Engineer: The target is a flavodoxin-like domain-containing protein from Candidatus Edwardsbacteria, possibly one domain of it: MKTLVIYYSRTGITKKIGQAIASKIQADTEEIIDLKDRKGPWQYLKAGRDAMKRVPAQIAVIKNNPDYYDLVVIGTPVWAGNMACAIRTYIGQNKDKIKKLALFCTMGGSGDQNTFKEMESLSGKTAVSKMTIRTREAGKPETDARLDEFVKQLSQ

The starting design is a 90-residue minibinder: DFFNFFDFEFDGEDMESSFIDFAIAFGLKHLVLRELGSKYVTRDEIEAYLEEIRGKSNSERLSAFRRFGERRPRIKSVVDRVLEILRDFQ

Structure prediction before any mutation:
Amino acid sequence: MKTLVIYYSRTGITKKIGQAIASKIQADTEEIIDLKDRKGPWQYLKAGRDAMKRVPAQIAVIKNNPDYYDLVVIGTPVWAGNMACAIRTYIGQNKDKIKKLALFCTMGGSGDQNTFKEMESLSGKTAVSKMTIRTREAGKPETDARLDEFVKQLSQ
Amino acid sequence: DFFNFFDFEFDGEDMESSFIDFAIAFGLKHLVLRELGSKYVTRDEIEAYLEEIRGKSNSERLSAFRRFGERRPRIKSVVDRVLEILRDFQ
């Protein structure tokens, strides 16, 4: 099964999870680049506003055509109960090229269920597997077992 | 609890789904820790605000936050900046 793992990450935490998933299944990876400058505390707050309002972002030209893959795994931090603005753009632009979908997110306290519902609705597909990692747990050893469980479900 | 209310990162990976509450907490923490320091807003004033909004609706919380800034000219710019970010959610 040829698999692409794509993700957006603001601080690198979601990226680390995406890279770990891809390593377990020898998938290609791509980081989605938001062209809007989101550095700093006020931009962080505005990013949440924009995500909750379902505002897409401009993103850099993608390098991997999702049409060449049997499975696309999409990762996002949770922003105000929704996907990151760059991920909204990616799904919106590429939904007709995604054959099978799996999802993961990084979450502080809440919002993962709505985030997954929004991503499935936007893509027009039901994910074959969904995984939530709490941001503060992303570097802990027990997270690896959770990643193993998620990867097992990708062959469904 | 004052300490739990501010238990979040200013510039983090993810963001809480209770966005209106988070944005108000963000503005208050910013006033205490980053931009203006505590000489223009005391801990007692923040705790009084938090008690005023306990169990209130989002509309009531936003109205109280606006009044908090209107009474305190030196912090009003931070309060107004948060309220502008929240403009479309009232």
């Amino acid at each position: 099964m040829k698999t692409l793992v794509i993700y957006y990450s603001r601080t690198g935490i979601t990226k680390k999870i995406g890279q770990a998933i891809a390593s377990k299944i020898q998938a290609d990876t791509e980081e989605i680049i938001d062209l809007k400058d989101r550095k700093g505390p006020w931009q962080y707050l505005k990013a949440g506003r924009d995500a909750m309002k379902r505002v897409p972002a401009q993103i850099a030209v993608i390098k991997n055509n999702p049409d060449y893959y049997d499975l696309v795994v999409i990762g996002t931090p949770v922003w105000a109960g929704n996907m990151a603005c760059a991920i909204r753009t990616y799904i919106g632009q590429n939904k007709d090229k995604i054959k099978k979908l799996a999802l993961f997110c990084t979450m502080g306290g809440s919002g993962d269920q709505n985030t997954f519902k929004e991503m499935e609705s936007l893509s027009g597909k039901t994910a074959v597997s969904k995984m939530t990692i709490r941001t503060r747990e992303a570097g802990k050893p027990e997270t690896d077992a959770r990643l193993d469980e998620f990867v097992k479900q990708l062959s469904q | 609890d004052f300490f739990n209310f501010f238990d979040f990162e200013f510039d983090g990976e993810d963001m809480e789904s209770s966005f209106i509450d988070f944005a108000i907490a963000f503005g208050l923490k910013h006033l205490v820790l980053r931009e203006l320091g505590s000489k223009y807003v005391t801990r007692d004033e923040i705790e009084a605000y938090l008690e005023e909004i306990r169990g209130k609706s989002n509309s009531e919380r936003l109205s109280a936050f606006r009044r908090f800034g209107e009474r305190r000219p030196r912090i009003k710019s931070v309060v107004d900046r948060v309220l502008e970010i929240l403009r479309d959610f009232q």

How does it sit?

Analyst: Binder residues 11 to 17 form a loop that lies among the target's loops around R10, W79 and S110. The binder's first and fourth helices cover the target's helical stretch from P41 to K53. All structures and binding effects here are computed predictions, with no laboratory measurement behind them. Each step is compared with the reference, the best design so far.

Engineer: Binder A23, in the first helix, touches target L45. What does A to L at position 23 do?

Analyst: Predicted affinity is far lower, and no reliable binding arrangement emerges. The space beside target L45 may be too tight for leucine. The starting design remains the reference.

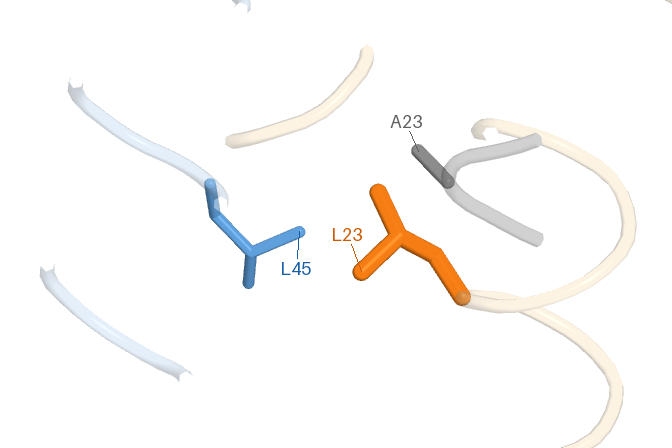
A to L at position 23 beside target L45, with the old side chain gray, the new one orange and the target residue blue. These views use one predicted model apiece and draw its polar contacts as dashes; the text follows the consensus of the predictions, so the two can differ.

Engineer: In the same helix, F19 rests against target L45, G48, R49, M52 and A80. What about F to L at position 19?

Analyst: That is expected to hurt badly, so F19 stays. The binder cannot be placed with confidence. Leucine is still hydrophobic, but probably cannot fill the broad space the ring occupies.

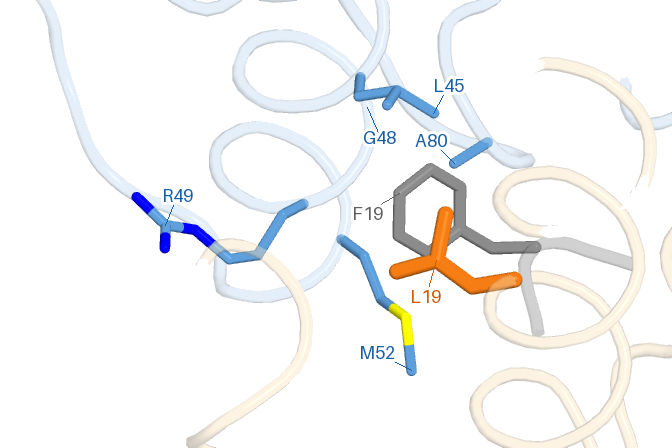
F to L at position 19, with target L45, G48, R49, M52 and A80.

Engineer: Back at the alanine touching target L45, how does A to I at position 23 fare?

Analyst: Predicted affinity falls steeply, with no dependable structure for the complex, and alanine is kept. Isoleucine and leucine differ in branching but both add bulk, which suggests that size is the problem.

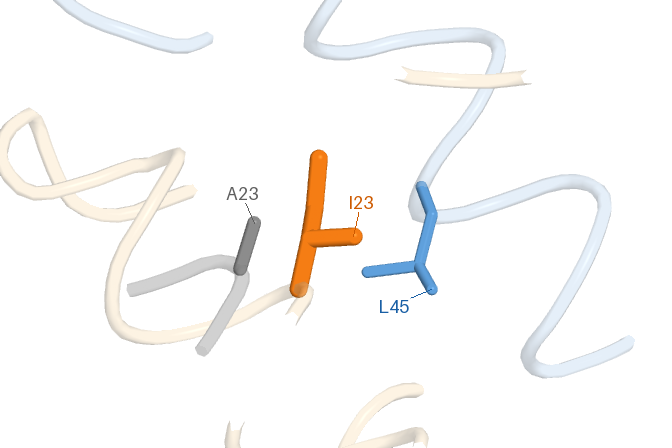
A to I at position 23, next to target L45.

Engineer: This step pairs S to I at position 17 with F to L at position 26. The loop serine hydrogen-bonds to target S110, and the first-helix phenylalanine meets target P41, W42 and L45.

Analyst: Together they are expected to hurt greatly, and neither is kept. The binding arrangement is uncertain. Losing the hydroxyl, the ring or both could be responsible.

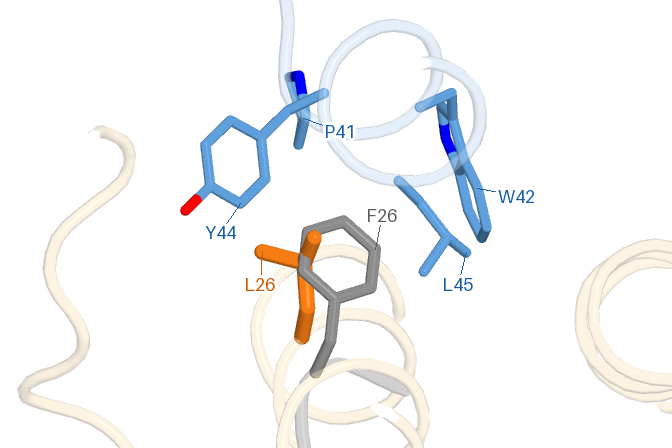
F to L at position 26, with target P41, W42, Y44 and L45.

Engineer: In the binder's fourth helix, V82 touches target W42. What comes of V to F at position 82?

Analyst: Predicted affinity is lower, so valine stays. The ring reaches target L45 as well as W42, but binder M15 trades target L45 and G48 for A47, among other shifts. The extra bulk may disturb neighboring packing by more than the new contact is worth.

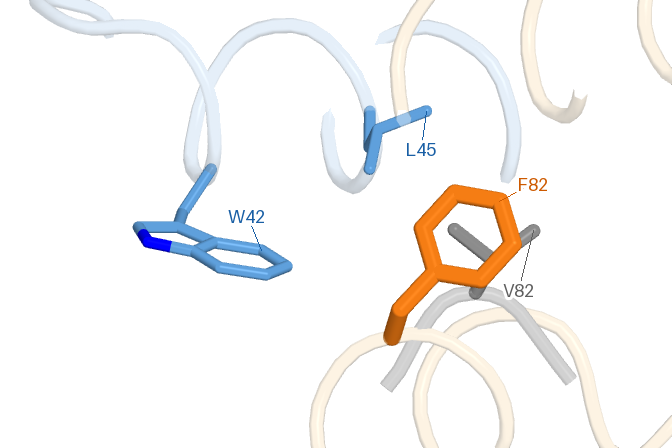
V to F at position 82, beside target W42 and L45.

Engineer: And F to R at position 26, where the ring lies against target P41, W42 and L45?

Analyst: A large drop in affinity is predicted, and the replacement is set aside. There is no trustworthy placement to inspect, but a charged group probably sits poorly on that nonpolar patch.

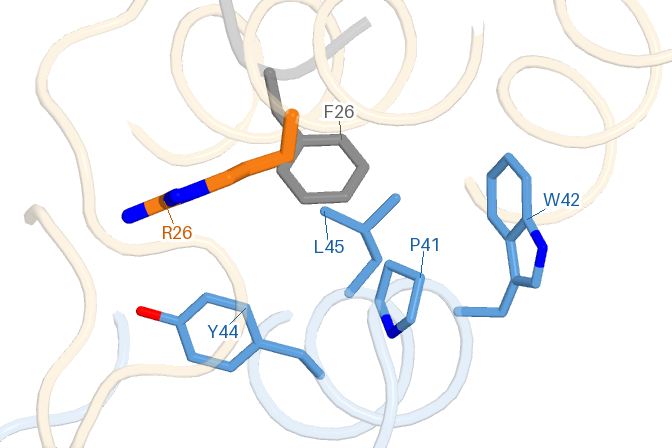
F to R at position 26, with target P41, W42, Y44 and L45.

Engineer: Take E to I at position 13 with F to V at position 19. The loop glutamate hydrogen-bonds to target S9, T11 and T14 and to nearby backbone. The phenylalanine sits between the target's helix and A80.

Analyst: Predicted affinity is much lower, the complex is unresolved, and the reference stands. Isoleucine cannot form side-chain hydrogen bonds. Still, removing the ring at 19 was already very costly with leucine, so valine might explain the loss by itself.

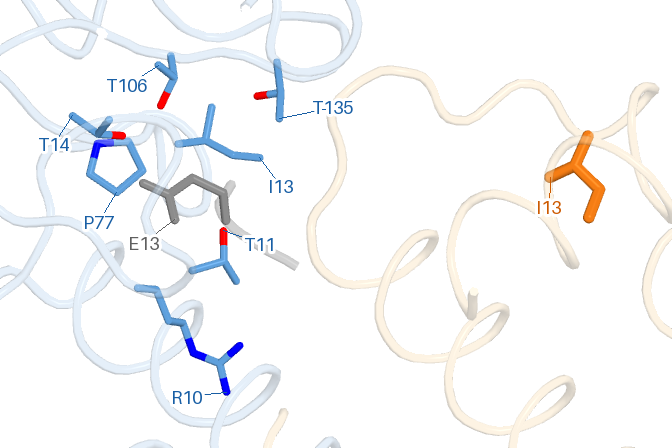
E to I at position 13, laid onto the reference pose, with target R10, T11, I13, T14, P77, T106 and T135.

Engineer: Suppose F to R at position 26 comes with F to M at position 89. The former ring touches target P41, W42 and L45; the latter, in the fourth helix, touches target R49, M52 and K53.

Analyst: This pair is expected to hurt severely and is dropped, with no credible fit to the target. Arginine alone had the same kind of effect, so we learn only that methionine does not rescue it.

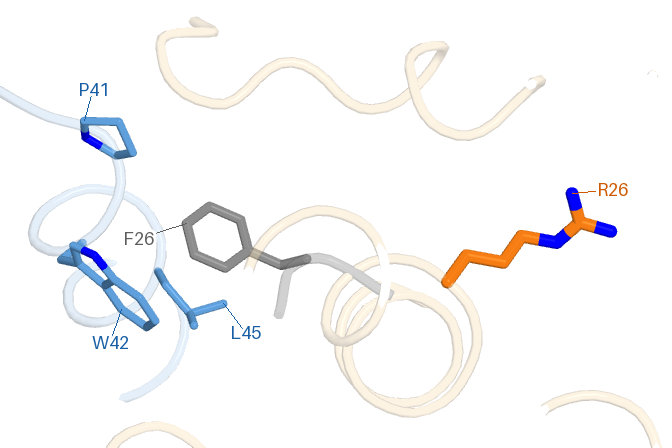
F to R at position 26, laid onto the reference pose, with target P41, W42 and L45.

Engineer: Binder H30 and V82 both touch target W42, from different helices. What about H to F at position 30 plus V to W at position 82?

Analyst: Predicted affinity is far lower, so both are discarded, and the new contacts are uncertain. Tryptophan may worsen the crowding suspected with phenylalanine at 82, though the replacement at 30 could contribute.

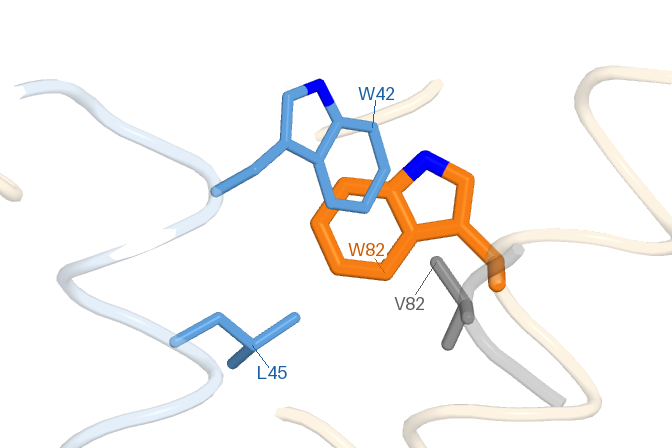
V to W at position 82, laid onto the reference pose, with target W42 and L45.

Engineer: Next is F to Y at position 22 with R to N at position 81. The first-helix phenylalanine contacts target Y44 and L45. The fourth-helix arginine lies on target W42, near the like charge of target K46.

Analyst: The step is expected to hurt a great deal and is not kept. No convincing complex forms in the prediction. Any relief of repulsion may be outweighed by lost arginine packing or an awkwardly buried tyrosine hydroxyl, but the effects cannot be separated.

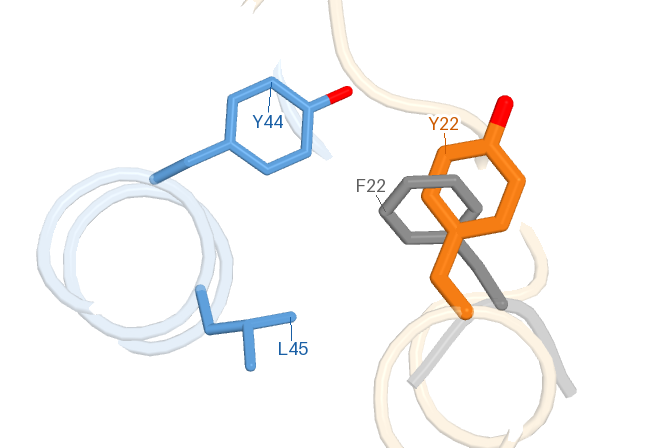
F to Y at position 22, beside target Y44 and L45.

Engineer: What does E to W at position 13 do alone, given the glutamate's hydrogen bonds to target S9, T11 and T14?

Analyst: Predicted affinity is about unchanged, and the reference stays. The binder shifts, and the tryptophan finds no steady partner. Binder D11 and G12 lose their links to target R10, while binder F10 meets target A80. These contacts do not explain why losing so much costs so little.

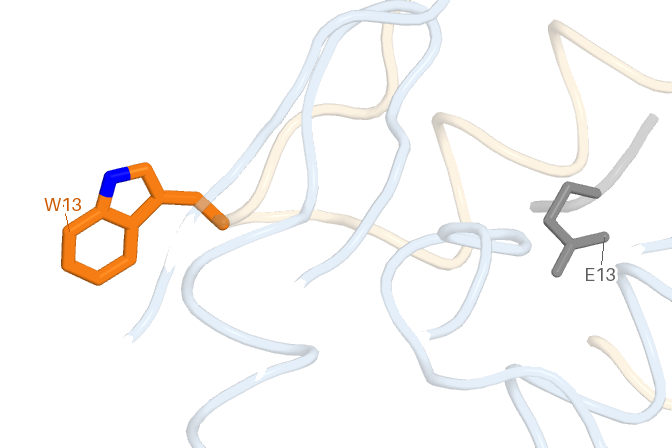
E to W at position 13, with the old binder laid onto the new pose and no target residue close enough to draw.

Engineer: Consider E to M at position 35 with I to E at position 85. The first-helix glutamate has no stable target contact, while the fourth-helix isoleucine nestles against target W42, L45, K46 and R49.

Analyst: Predicted affinity drops sharply, leaving the binder's placement in doubt, and neither is retained. Burying a charge at 85 is the likelier cause, despite the positive residues nearby, though it is not tested alone.

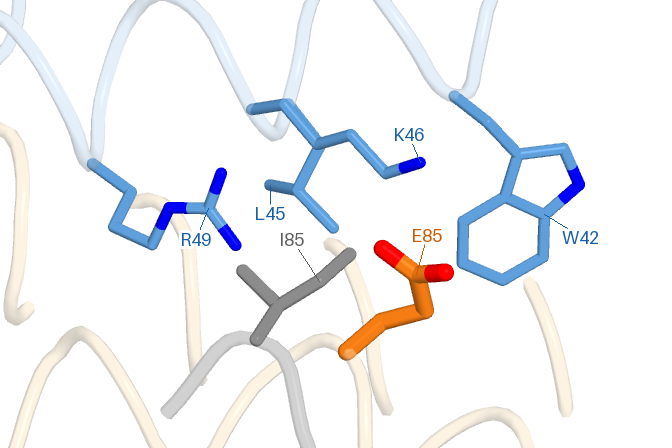
I to E at position 85, laid onto the reference pose, with target W42, L45, K46 and R49.

Engineer: How about F to L at position 22, where the ring spans target Y44 and L45?

Analyst: It is expected to hurt, so phenylalanine remains. Leucine keeps target Y44 but loses L45, and binder M15 also leaves target L45 for A47. Thinner coverage of that target leucine plausibly explains the loss.

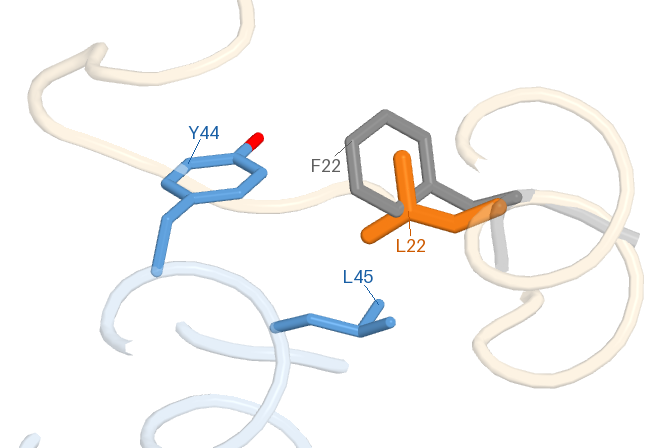
F to L at position 22, with target Y44 and L45.

Engineer: What follows from F to I at position 26, replacing the ring on target P41, W42 and L45?

Analyst: Lower predicted affinity, and the same reference. Isoleucine touches target Y44 and L45 but misses P41 and W42. Binder A23 also loses target L45, and binder H30 moves from target W42 to P41. A short, branched side chain seems a poor substitute for the ring's reach.

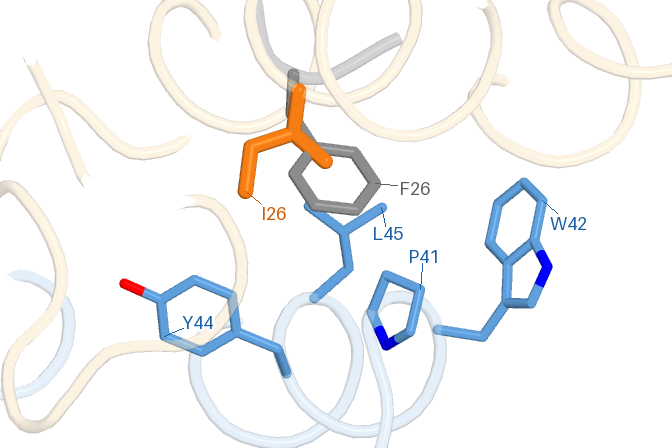
F to I at position 26, with target P41, W42, Y44 and L45.

Engineer: And F to Y at position 26, starting from those same ring contacts?

Analyst: Predicted affinity is higher, and this design becomes the reference. Tyrosine keeps target P41 and L45 and exchanges W42 for Y44. The binder loop adjusts too: D11 leaves target R10 and G40 for T135, and E16 settles against target G109. Isoleucine also reached target Y44, so the benefit probably involves doing that while keeping a ring on P41. No target hydrogen bond appears for the hydroxyl.

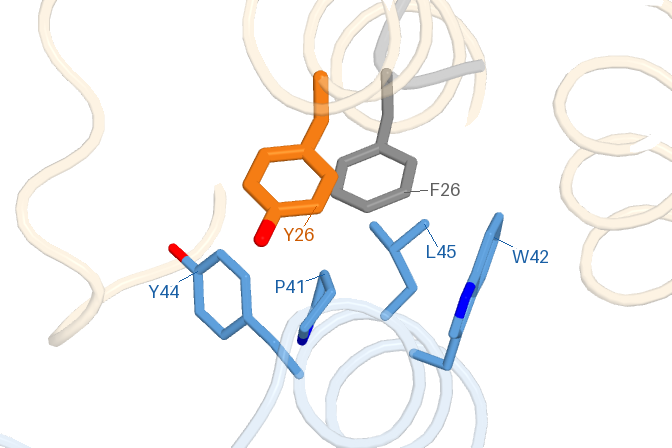
F to Y at position 26, with target P41, W42, Y44 and L45.

Engineer: With Y26 in place, take G to E at position 12 and D to N at position 14. The glycine's backbone hydrogen-bonds to target R10. The aspartate touches target M107 and hydrogen-bonds to target G108, T135 and, through its own backbone, Y44.

Analyst: The pair is expected to help greatly, and both enter the reference. Binder E12 keeps the backbone bond, adds a salt bridge to target R10, and gains packing and a backbone hydrogen bond with target Y44. Binder N14 gives up target G108, keeps its other partners, meets target P77 and hydrogen-bonds to target T106. Elsewhere, binder D11 gains a hydrogen bond to target T135, while binder F89 loses target K53. Glutamate plausibly complements the arginine's charge, and a neutral amide may be easier to bury than aspartate, but neither replacement can take the credit alone.

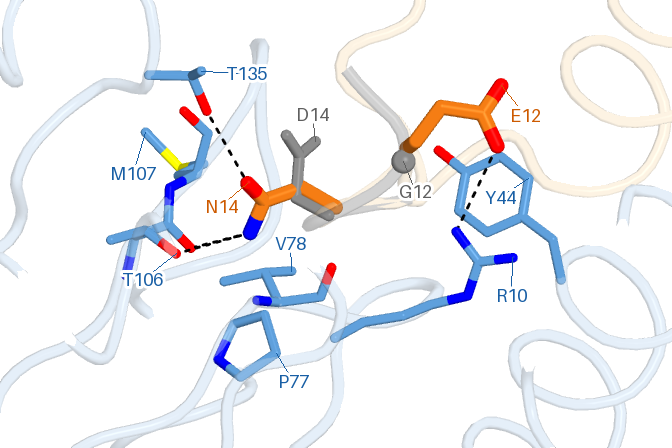
G to E at position 12 and D to N at position 14, with target R10, Y44, P77, V78, T106, M107 and T135.

Engineer: Which design is best overall?

Analyst: The one carrying E12, N14 and Y26, whose predicted affinity is far above the start's and whose interface is modelled with confidence: DFFNFFDFEFDEENMESSFIDFAIAYGLKHLVLRELGSKYVTRDEIEAYLEEIRGKSNSERLSAFRRFGERRPRIKSVVDRVLEILRDFQ

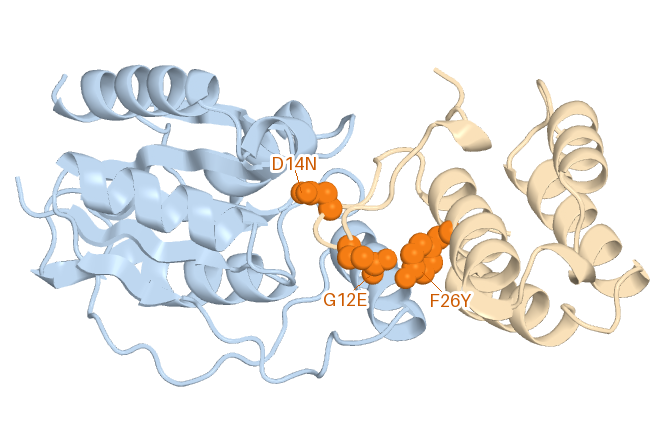
The whole final complex, with the target pale blue, the binder pale orange and side chains that differ from the start as orange spheres.

Engineer: What does this target want from a binder?

Analyst: The predictions favor a largely polar loop beside a closely fitted hydrophobic face. In the loop, they favor glutamate at 12, by target R10, together with asparagine at 14, by target T106 and T135. Binder E13 hydrogen-bonds to target S9, T11 and T14, although a shifted pose did about as well without it.

Around target W42 and L45, they favor phenylalanine at binder positions 19 and 22, an aromatic ring at 26, preferably tyrosine, a small alanine at 23 and a compact valine at 82. Position 85 probably needs to stay hydrophobic, though that rests on a paired replacement. They argue against adding bulk at 23 or 82, trading the rings at 19, 22 or 26 for smaller aliphatic side chains, and putting a charged residue such as arginine at 26.